Side-chain swaps in an antibody against a DUF1801 domain-containing protein

A tyrosine in a short loop, with a histidine beside it, is the landmark of this site on a DUF1801 domain-containing protein from Leeuwenhoekiella. The binder is an antibody Fv, numbered sequentially along each chain. All structures and binding effects described here are computed, not measured.

Target sequence: MNTTEATNVSEYIAEFPEEVQEKMKLIRSLIKKAAPEATEGISYHMPAYKLNKKPLVYFGGFVNHIGFMPLR

Starting design: VH: EVQLVESGGGLVQPGGSLRLSCAASGFDIDDGAMHWVRQAPGKGLEWVASILPGIGKTSYADSVKGRFTISADTSKNTAYLQMNSLRAEDTAVYYCARDEEFQENDNSDLEYLVYWGQGTLVTVSS VL: DIQMTQSPSSLSASVGDRVTITCRASQSIGNYLAWYQQKPGKAPKLLIYSASSLQSGVPSRFSGSRSGTDFTLTISSLQPEDFATYYCQQSYSSGLALTFGQGTKVEIK

Predicted structure:
Amino acid sequence: MNTTEATNVSEYIAEFPEEVQEKMKLIRSLIKKAAPEATEGISYHMPAYKLNKKPLVYFGGFVNHIGFMPLR
Amino acid sequence: EVQLVESGGGLVQPGGSLRLSCAASGFDIDDGAMHWVRQAPGKGLEWVASILPGIGKTSYADSVKGRFTISADTSKNTAYLQMNSLRAEDTAVYYCARDEEFQENDNSDLEYLVYWGQGTLVTVSS
Amino acid sequence: DIQMTQSPSSLSASVGDRVTITCRASQSIGNYLAWYQQKPGKAPKLLIYSASSLQSGVPSRFSGSRSGTDFTLTISSLQPEDFATYYCQQSYSSGLALTFGQGTKVEIK
């Protein structure tokens, strides 16, 4: 699994095991529903979402779990 | 205008401590990562530490792990480098630097250091 | 750990020369490579990002390219203000880690 070469969120998710991919797709969907105007991309090698050019939330996969990192 | 101003450098004995500050203006340090890069006299650039203040993520070079701590105070828009157990090889000019979030779709934030301070000198000598 | 090896360590050149500097990564890093220029007593200045993209305000005589794990900075016609030390830097590593090459000093002949 090599997520550091991913240039978009679809590529990032694809590097994970299927069970993790399904959870990540759910998180992705929930973010898009909650913040439909946010832009989606890769920042600091993680899926990232920005609203009005400011960071909103990051998510990323680890060995045994998914981290969800909203800004306060 | 983006500006980074380092302070807190000076002369310190081996084993001593020093705290560097990097005051940022023209942007919110919460919006991306802040970096410390050092340069020993006559030598090349060496990455030291980084912080993504918005989520509290930090990273350190092996040469400073356990001795240096990077932190940020977002209310003062300032990053810090606490340096403990200093050694002669820590003698360097310390720069703070900031990447820029590029306005590309899925491939932004590639940690290219666009903004640099002018540096603060740390001398570790008996 | 990813190591970045620059060559040459130094070079001498004349105004108007074409100068090339190479940086080799110890593993694949994609296009996660930047080039910096540093003059004595000054902070580094970003020249090239994403291996080949020219930073705003940088003269077009500077260019970057990639072939596998080999990256090249080219100055098409060296100017007096280009005598400096040049560094490559990778940002491929996860966890915010960065690595610089050891530098290439470009001196007047």

At the start, that tyrosine, target Tyr44, lies among heavy-chain Ala33, Leu52, Asp99 and Glu111 and light-chain Leu96. The light chain also meets target His45 and the N-terminal loop, while heavy-chain Asp28 and Asp31 pair with target Lys54. Each mutant is made from the best design so far and compared with it.

The first mutant is light-chain Tyr32→Trp/Ser91→Gln, and the predicted verdict is a loss. Tyr32 had hydrogen-bonded to the backbone of target Thr4 and rested against Thr4 and His45, while the Ser91 backbone bonded to His45. The mutant cannot be placed reliably on the target. Two larger side chains may crowd this corner, though their effects cannot be separated.

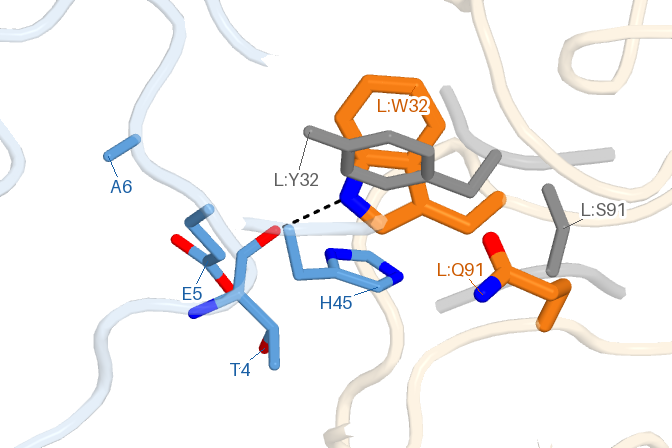
Light-chain Tyr32→Trp/Ser91→Gln near target Thr4 and His45, with old side chains gray, new ones orange and target residues blue. Throughout, dashed lines are the polar contacts of just the one model drawn; the text goes by what most predictions agree on, which may be fewer bonds.

In silico, heavy-chain Gly54→Phe should raise affinity. The glycine only grazed the target's C-terminal residues. With a shift in pose, the ring lies against target Pro55, Leu56, Tyr58, Gly67 and Met69, and heavy-chain Asp109 gains a backbone bond to target Tyr44. Covering this largely nonpolar patch is the likely benefit, and Phe54 is carried forward.

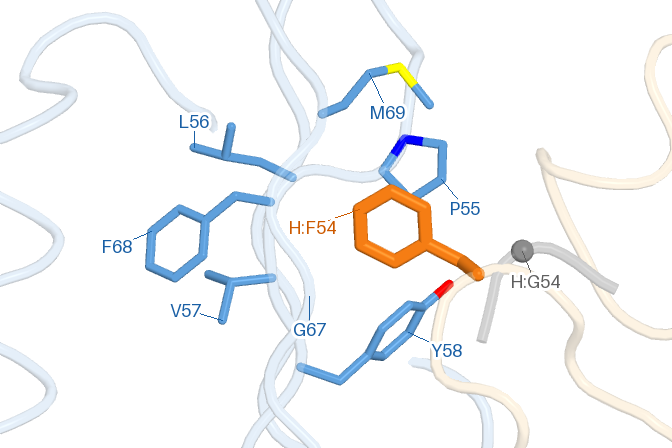
Heavy-chain Gly54→Phe with target Pro55, Leu56, Tyr58, Gly67 and Met69.

Heavy-chain Gly32→Leu is predicted to weaken binding. Leucine makes no more contact with target Tyr44 than glycine did, while heavy-chain Phe54 loses target Met69 and the new Asp109 backbone bond disappears. The added bulk may disturb neighboring loops, and the glycine stays.

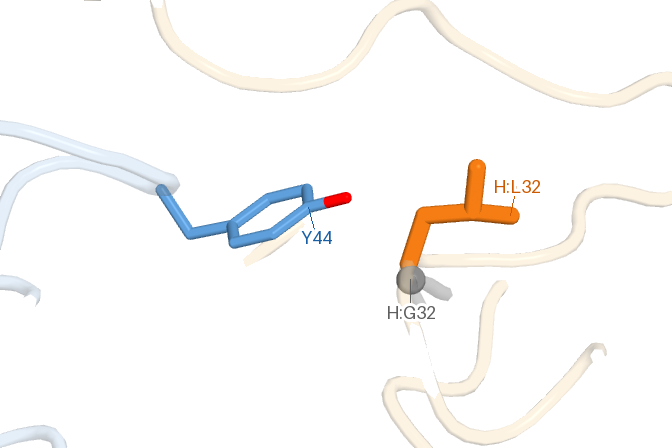
Heavy-chain Gly32→Leu beside target Tyr44.

For heavy-chain Asp28→Gln/Phe54→Tyr, the computed verdict is a loss. Neutral Gln28 gives up the salt bridge to target Lys54. Tyr54 hydrogen-bonds to the backbone of target Leu56 and Met69 but no longer covers Pro55. The lost charge or the cost of burying a hydroxyl could be responsible.

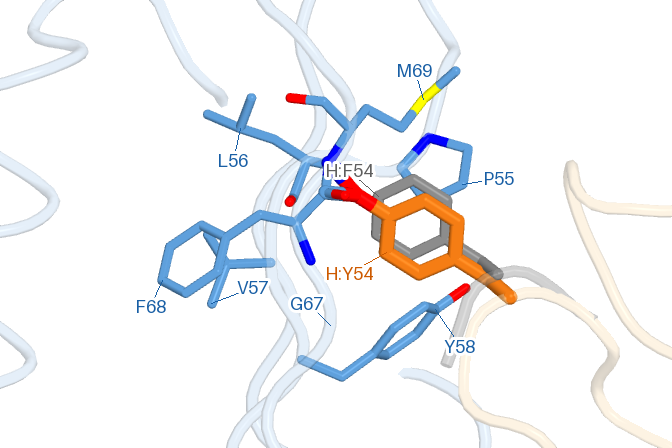
Heavy-chain Phe54→Tyr with target Pro55, Leu56, Tyr58 and Met69.

Modelling suggests that heavy-chain Lys57→Arg should lower affinity. The lysine skimmed target Met46 and His65. Arginine settles against Met46, but the backbone bond from heavy-chain Asp109 to target Tyr44 is lost, which may outweigh the added contact.

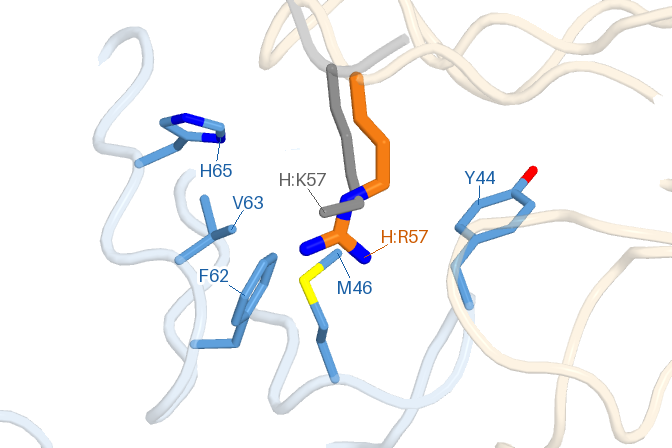
Heavy-chain Lys57→Arg near target Met46 and His65.

Heavy-chain Glu104→Val/Asp109→Glu strengthens predicted binding greatly. Neither residue at position 104 contacts the target consistently. Glu109 keeps the aspartate's salt bridge to target Lys50 and still bonds to Ser43, but its backbone now pairs with Ile42 instead of Tyr44. The pose shifts, bringing heavy-chain Glu101 against target Ser43 and Tyr44, while heavy-chain Asp28 leaves target Lys54 and light-chain Tyr92 loses two hydrogen bonds. The longer acid may let the loop sit better along the strand, although Val104 could contribute indirectly. Both swaps are carried forward.

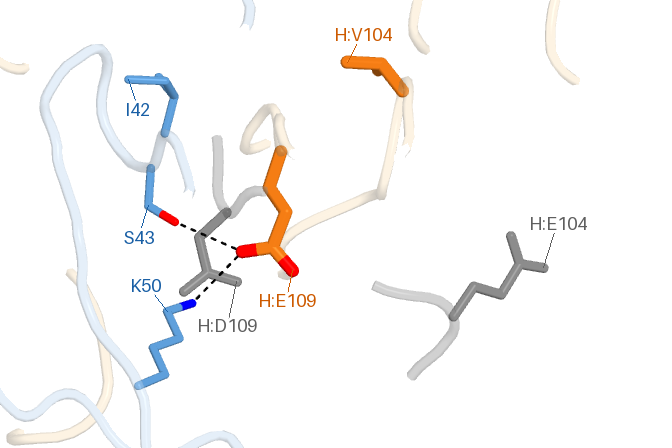
Heavy-chain Glu104→Val/Asp109→Glu with target Ile42, Ser43 and Lys50, the old binder laid onto the new pose.

Heavy-chain Gly32→Leu is tried again on this background, and the predicted verdict is a loss. Where glycine made only slight contact, leucine now presses on target Tyr44, but heavy-chain Glu101 loses its contact with that ring. Both leucine mutants suggest that bulk here costs interactions elsewhere.

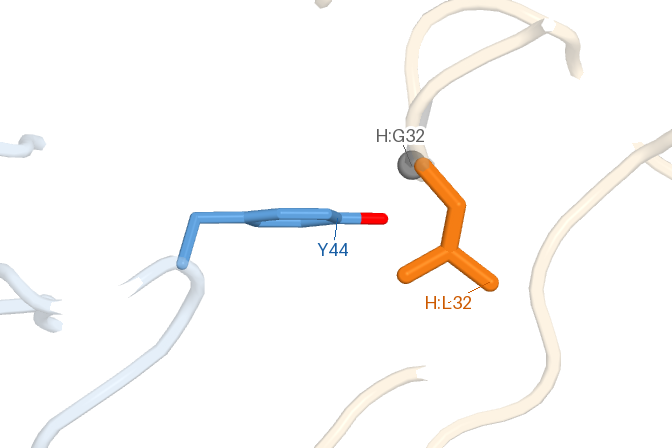
Heavy-chain Gly32→Leu against target Tyr44.

In silico, heavy-chain Gly32→Ser/Glu101→Tyr should lower affinity sharply. Serine, like glycine, hardly reaches target Tyr44. Tyr101 keeps the glutamate's contact with Tyr44 but loses both the hydrogen bond to target Ser43 and the salt bridge to Lys50. The missing carboxylate is a plausible cause, though position 32 may share the blame.

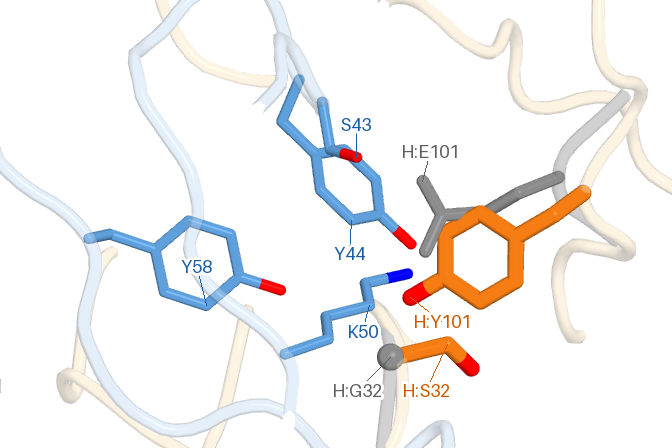
Heavy-chain Gly32→Ser/Glu101→Tyr with target Ser43, Tyr44 and Lys50.

Heavy-chain Asn105→Gly/Asn107→Tyr is expected to weaken binding. Gly105 gives up a faint contact with target Thr7. Asn107 had touched target Asn8 and paired with the Ile42 backbone, whereas Tyr107 only leans on Thr7. Heavy-chain Glu101 also leaves target Ser43 and Tyr44, suggesting that a flexible glycine and a bulky ring together unsettle the loop.

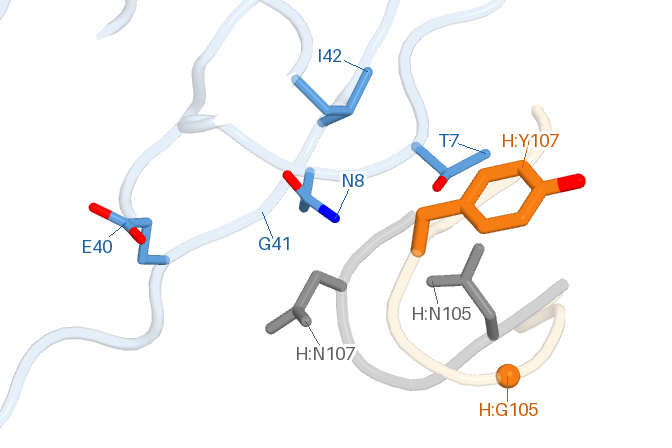
Heavy-chain Asn105→Gly/Asn107→Tyr with target Thr7, Asn8 and Ile42.

The next mutant, heavy-chain Leu52→Arg/light-chain Gly95→Ala, gives a computed verdict of a large loss. Leu52 had bridged target Tyr44 and Tyr58, and Gly95 lay at the fringe of Tyr44 and His45. No dependable pose emerges for the mutant. A long, charged side chain probably fits poorly between the two rings.

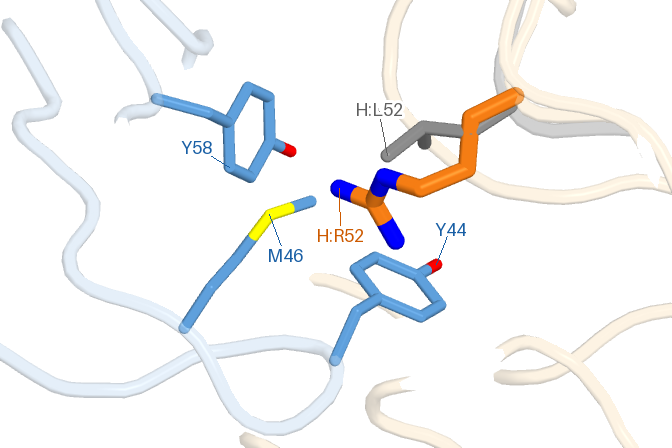
Heavy-chain Leu52→Arg with target Tyr44, Met46 and Tyr58, the mutant laid onto the earlier pose.

By prediction, heavy-chain Leu52→Val/light-chain Gly95→Ala should lower affinity steeply. The shorter valine keeps target Tyr44 but no longer reaches Tyr58. Ala95 makes no lasting contact, and light-chain Tyr32 comes away from target His45. Leucine's length may matter, but both position 52 mutants carry Ala95, which could itself account for the losses.

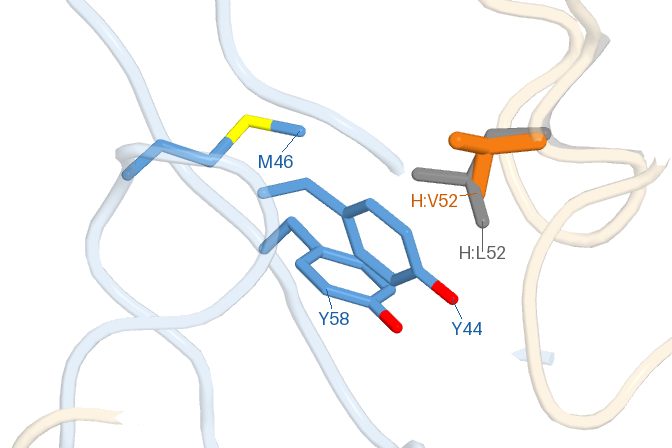
Heavy-chain Leu52→Val with target Tyr44, Met46 and Tyr58.

Heavy-chain Lys57→Arg, repeated in the current pose, leaves predicted binding about as it is. Either side chain only brushes target Met46. Arginine has helped on neither background, so the lysine stays.

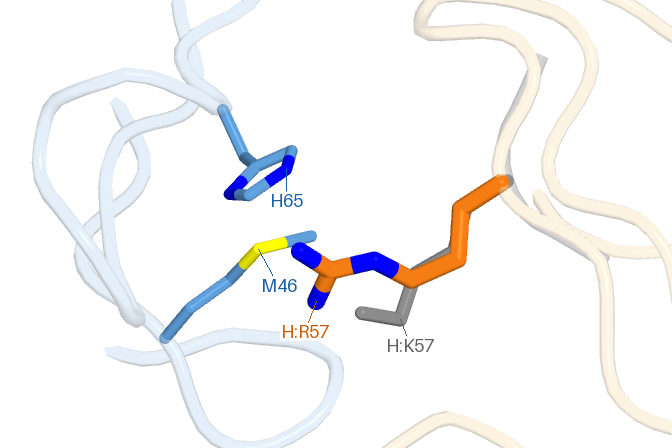
Heavy-chain Lys57→Arg near target Met46 and His65.

With heavy-chain Asn105→Gln/Ser108→Lys, the predicted verdict is a gain. Gln105 turns a glancing contact with target Thr7 into a hydrogen bond and close packing. Ser108 had touched only Thr7, whereas Lys108 lies along target Ala6, Thr7 and Ile42 and bonds to the backbone of Thr4 and Ala6. Longer hydrogen-bond donors seem to suit the N-terminal loop, and the pair joins the best design so far.

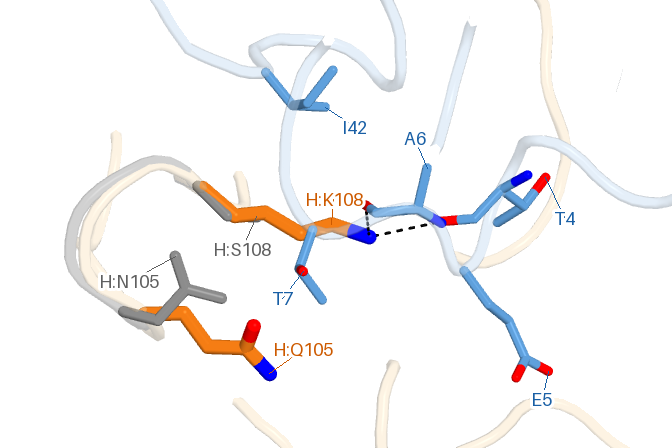
Heavy-chain Asn105→Gln/Ser108→Lys with target Thr4, Ala6, Thr7 and Ile42.

In silico, heavy-chain Phe54→Ile/Ile55→Tyr should reduce affinity. Ile54 retains only target Tyr58 from the broad patch under the phenylalanine. Tyr55 keeps the contacts with target Met46 and Tyr58, takes over Gly67, Phe68 and Met69, and bonds to the Gly67 backbone. Neither covers Pro55 or Leu56, so moving the ring along by one position appears to be an incomplete substitute.

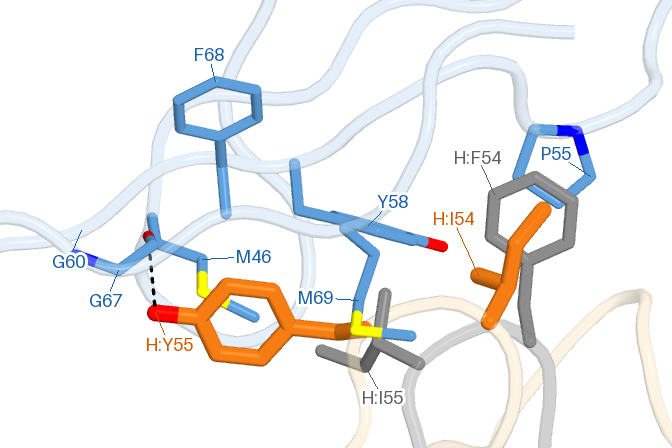
Heavy-chain Phe54→Ile/Ile55→Tyr with target Met46, Pro55, Tyr58, Gly67, Phe68 and Met69.

Heavy-chain Glu109→Asp/light-chain Ser94→Thr weakens modelled binding markedly. Asp109 holds none of the glutamate's links to target Ile42, Ser43 and Lys50, and heavy-chain Gln105, Asn107 and Lys108 each lose a contact with the N-terminal loop. Thr94 sits closer to target His45 than serine did, and heavy-chain Asp28 regains target Lys54, but these do not compensate. Aspartate did reach Lys50 in an earlier pose, so the need for extra length may be specific to the present loop arrangement.

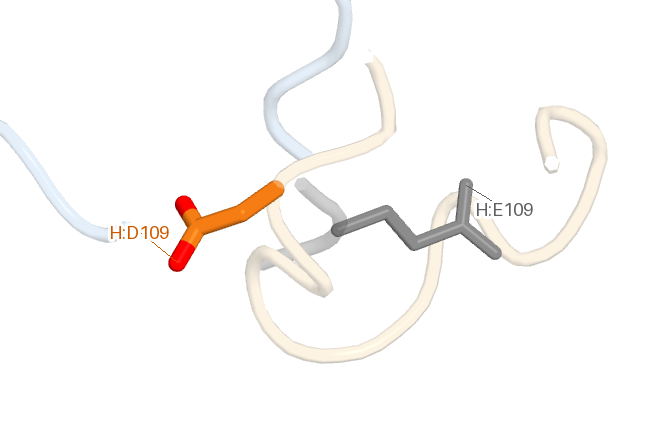
Heavy-chain Glu109→Asp, the old binder laid onto the new pose, with no target residue close enough to draw.

For heavy-chain Phe54→Trp/Glu109→Ile, the computed verdict is a large loss. Trp54 keeps target Tyr58, Phe68 and Met69 but leaves Pro55, Leu56 and Gly67. Nonpolar Ile109 cannot pair with target Lys50 and drops out of the interface, while heavy-chain Glu101 loses target Ser43 and Tyr44. Both patches suffer, so neither swap can be singled out.

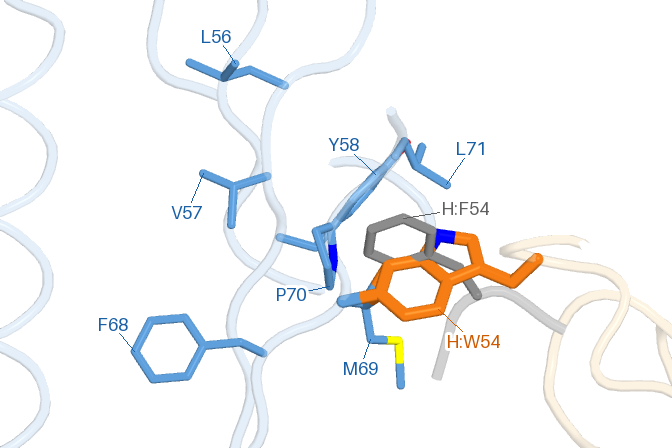
Heavy-chain Phe54→Trp with target Leu56, Tyr58, Phe68 and Met69.

The best design overall carries heavy-chain Gly54→Phe/Glu104→Val/Asn105→Gln/Ser108→Lys/Asp109→Glu and an unchanged light chain. It is predicted to bind far better than the starting design, with a confidently modelled interface.

Final design: VH: EVQLVESGGGLVQPGGSLRLSCAASGFDIDDGAMHWVRQAPGKGLEWVASILPFIGKTSYADSVKGRFTISADTSKNTAYLQMNSLRAEDTAVYYCARDEEFQVQDNKELEYLVYWGQGTLVTVSS VL: DIQMTQSPSSLSASVGDRVTITCRASQSIGNYLAWYQQKPGKAPKLLIYSASSLQSGVPSRFSGSRSGTDFTLTISSLQPEDFATYYCQQSYSSGLALTFGQGTKVEIK

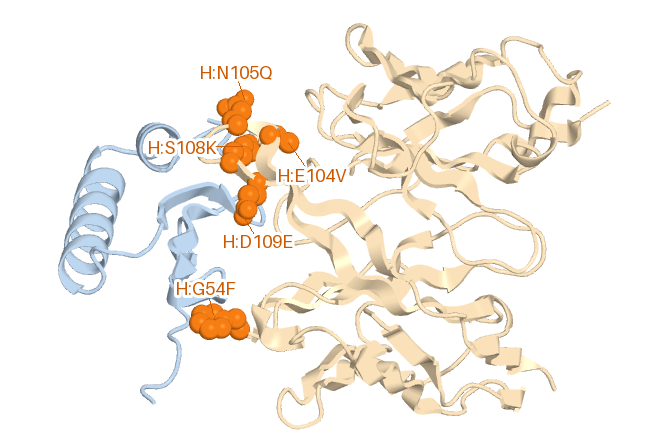
The whole final complex, with the target pale blue, the binder pale orange and side chains that differ from the start as orange spheres.

The predictions favor a binder that surrounds target Tyr44, using hydrogen bonds from heavy-chain Ala33, Asp99 and Glu111 and nonpolar contact from heavy-chain Leu52 and light-chain Leu96. They favor phenylalanine at heavy-chain 54 for the patch around target Pro55, Tyr58 and Met69, and glutamates at heavy-chain 101 and 109 for target Ser43 and Lys50. Heavy-chain Asn107 and Glu109 pair with the target Ile42 backbone, and Asp31 supplies a salt bridge to target Lys54. The N-terminal loop suits long polar donors at heavy-chain 105 and 108, alongside light-chain Tyr32 and Tyr92.

The predictions disfavor bulk at heavy-chain 32, and arginine at heavy-chain 57 offers no benefit. On the evidence of paired swaps only, they also argue against removing or shortening the two glutamates, replacing heavy-chain Leu52, Phe54 or Asn107, and enlarging light-chain residues 32, 91 or 95. A new contact tends not to pay when it costs the established ones along target Ile42, Ser43 and Tyr44.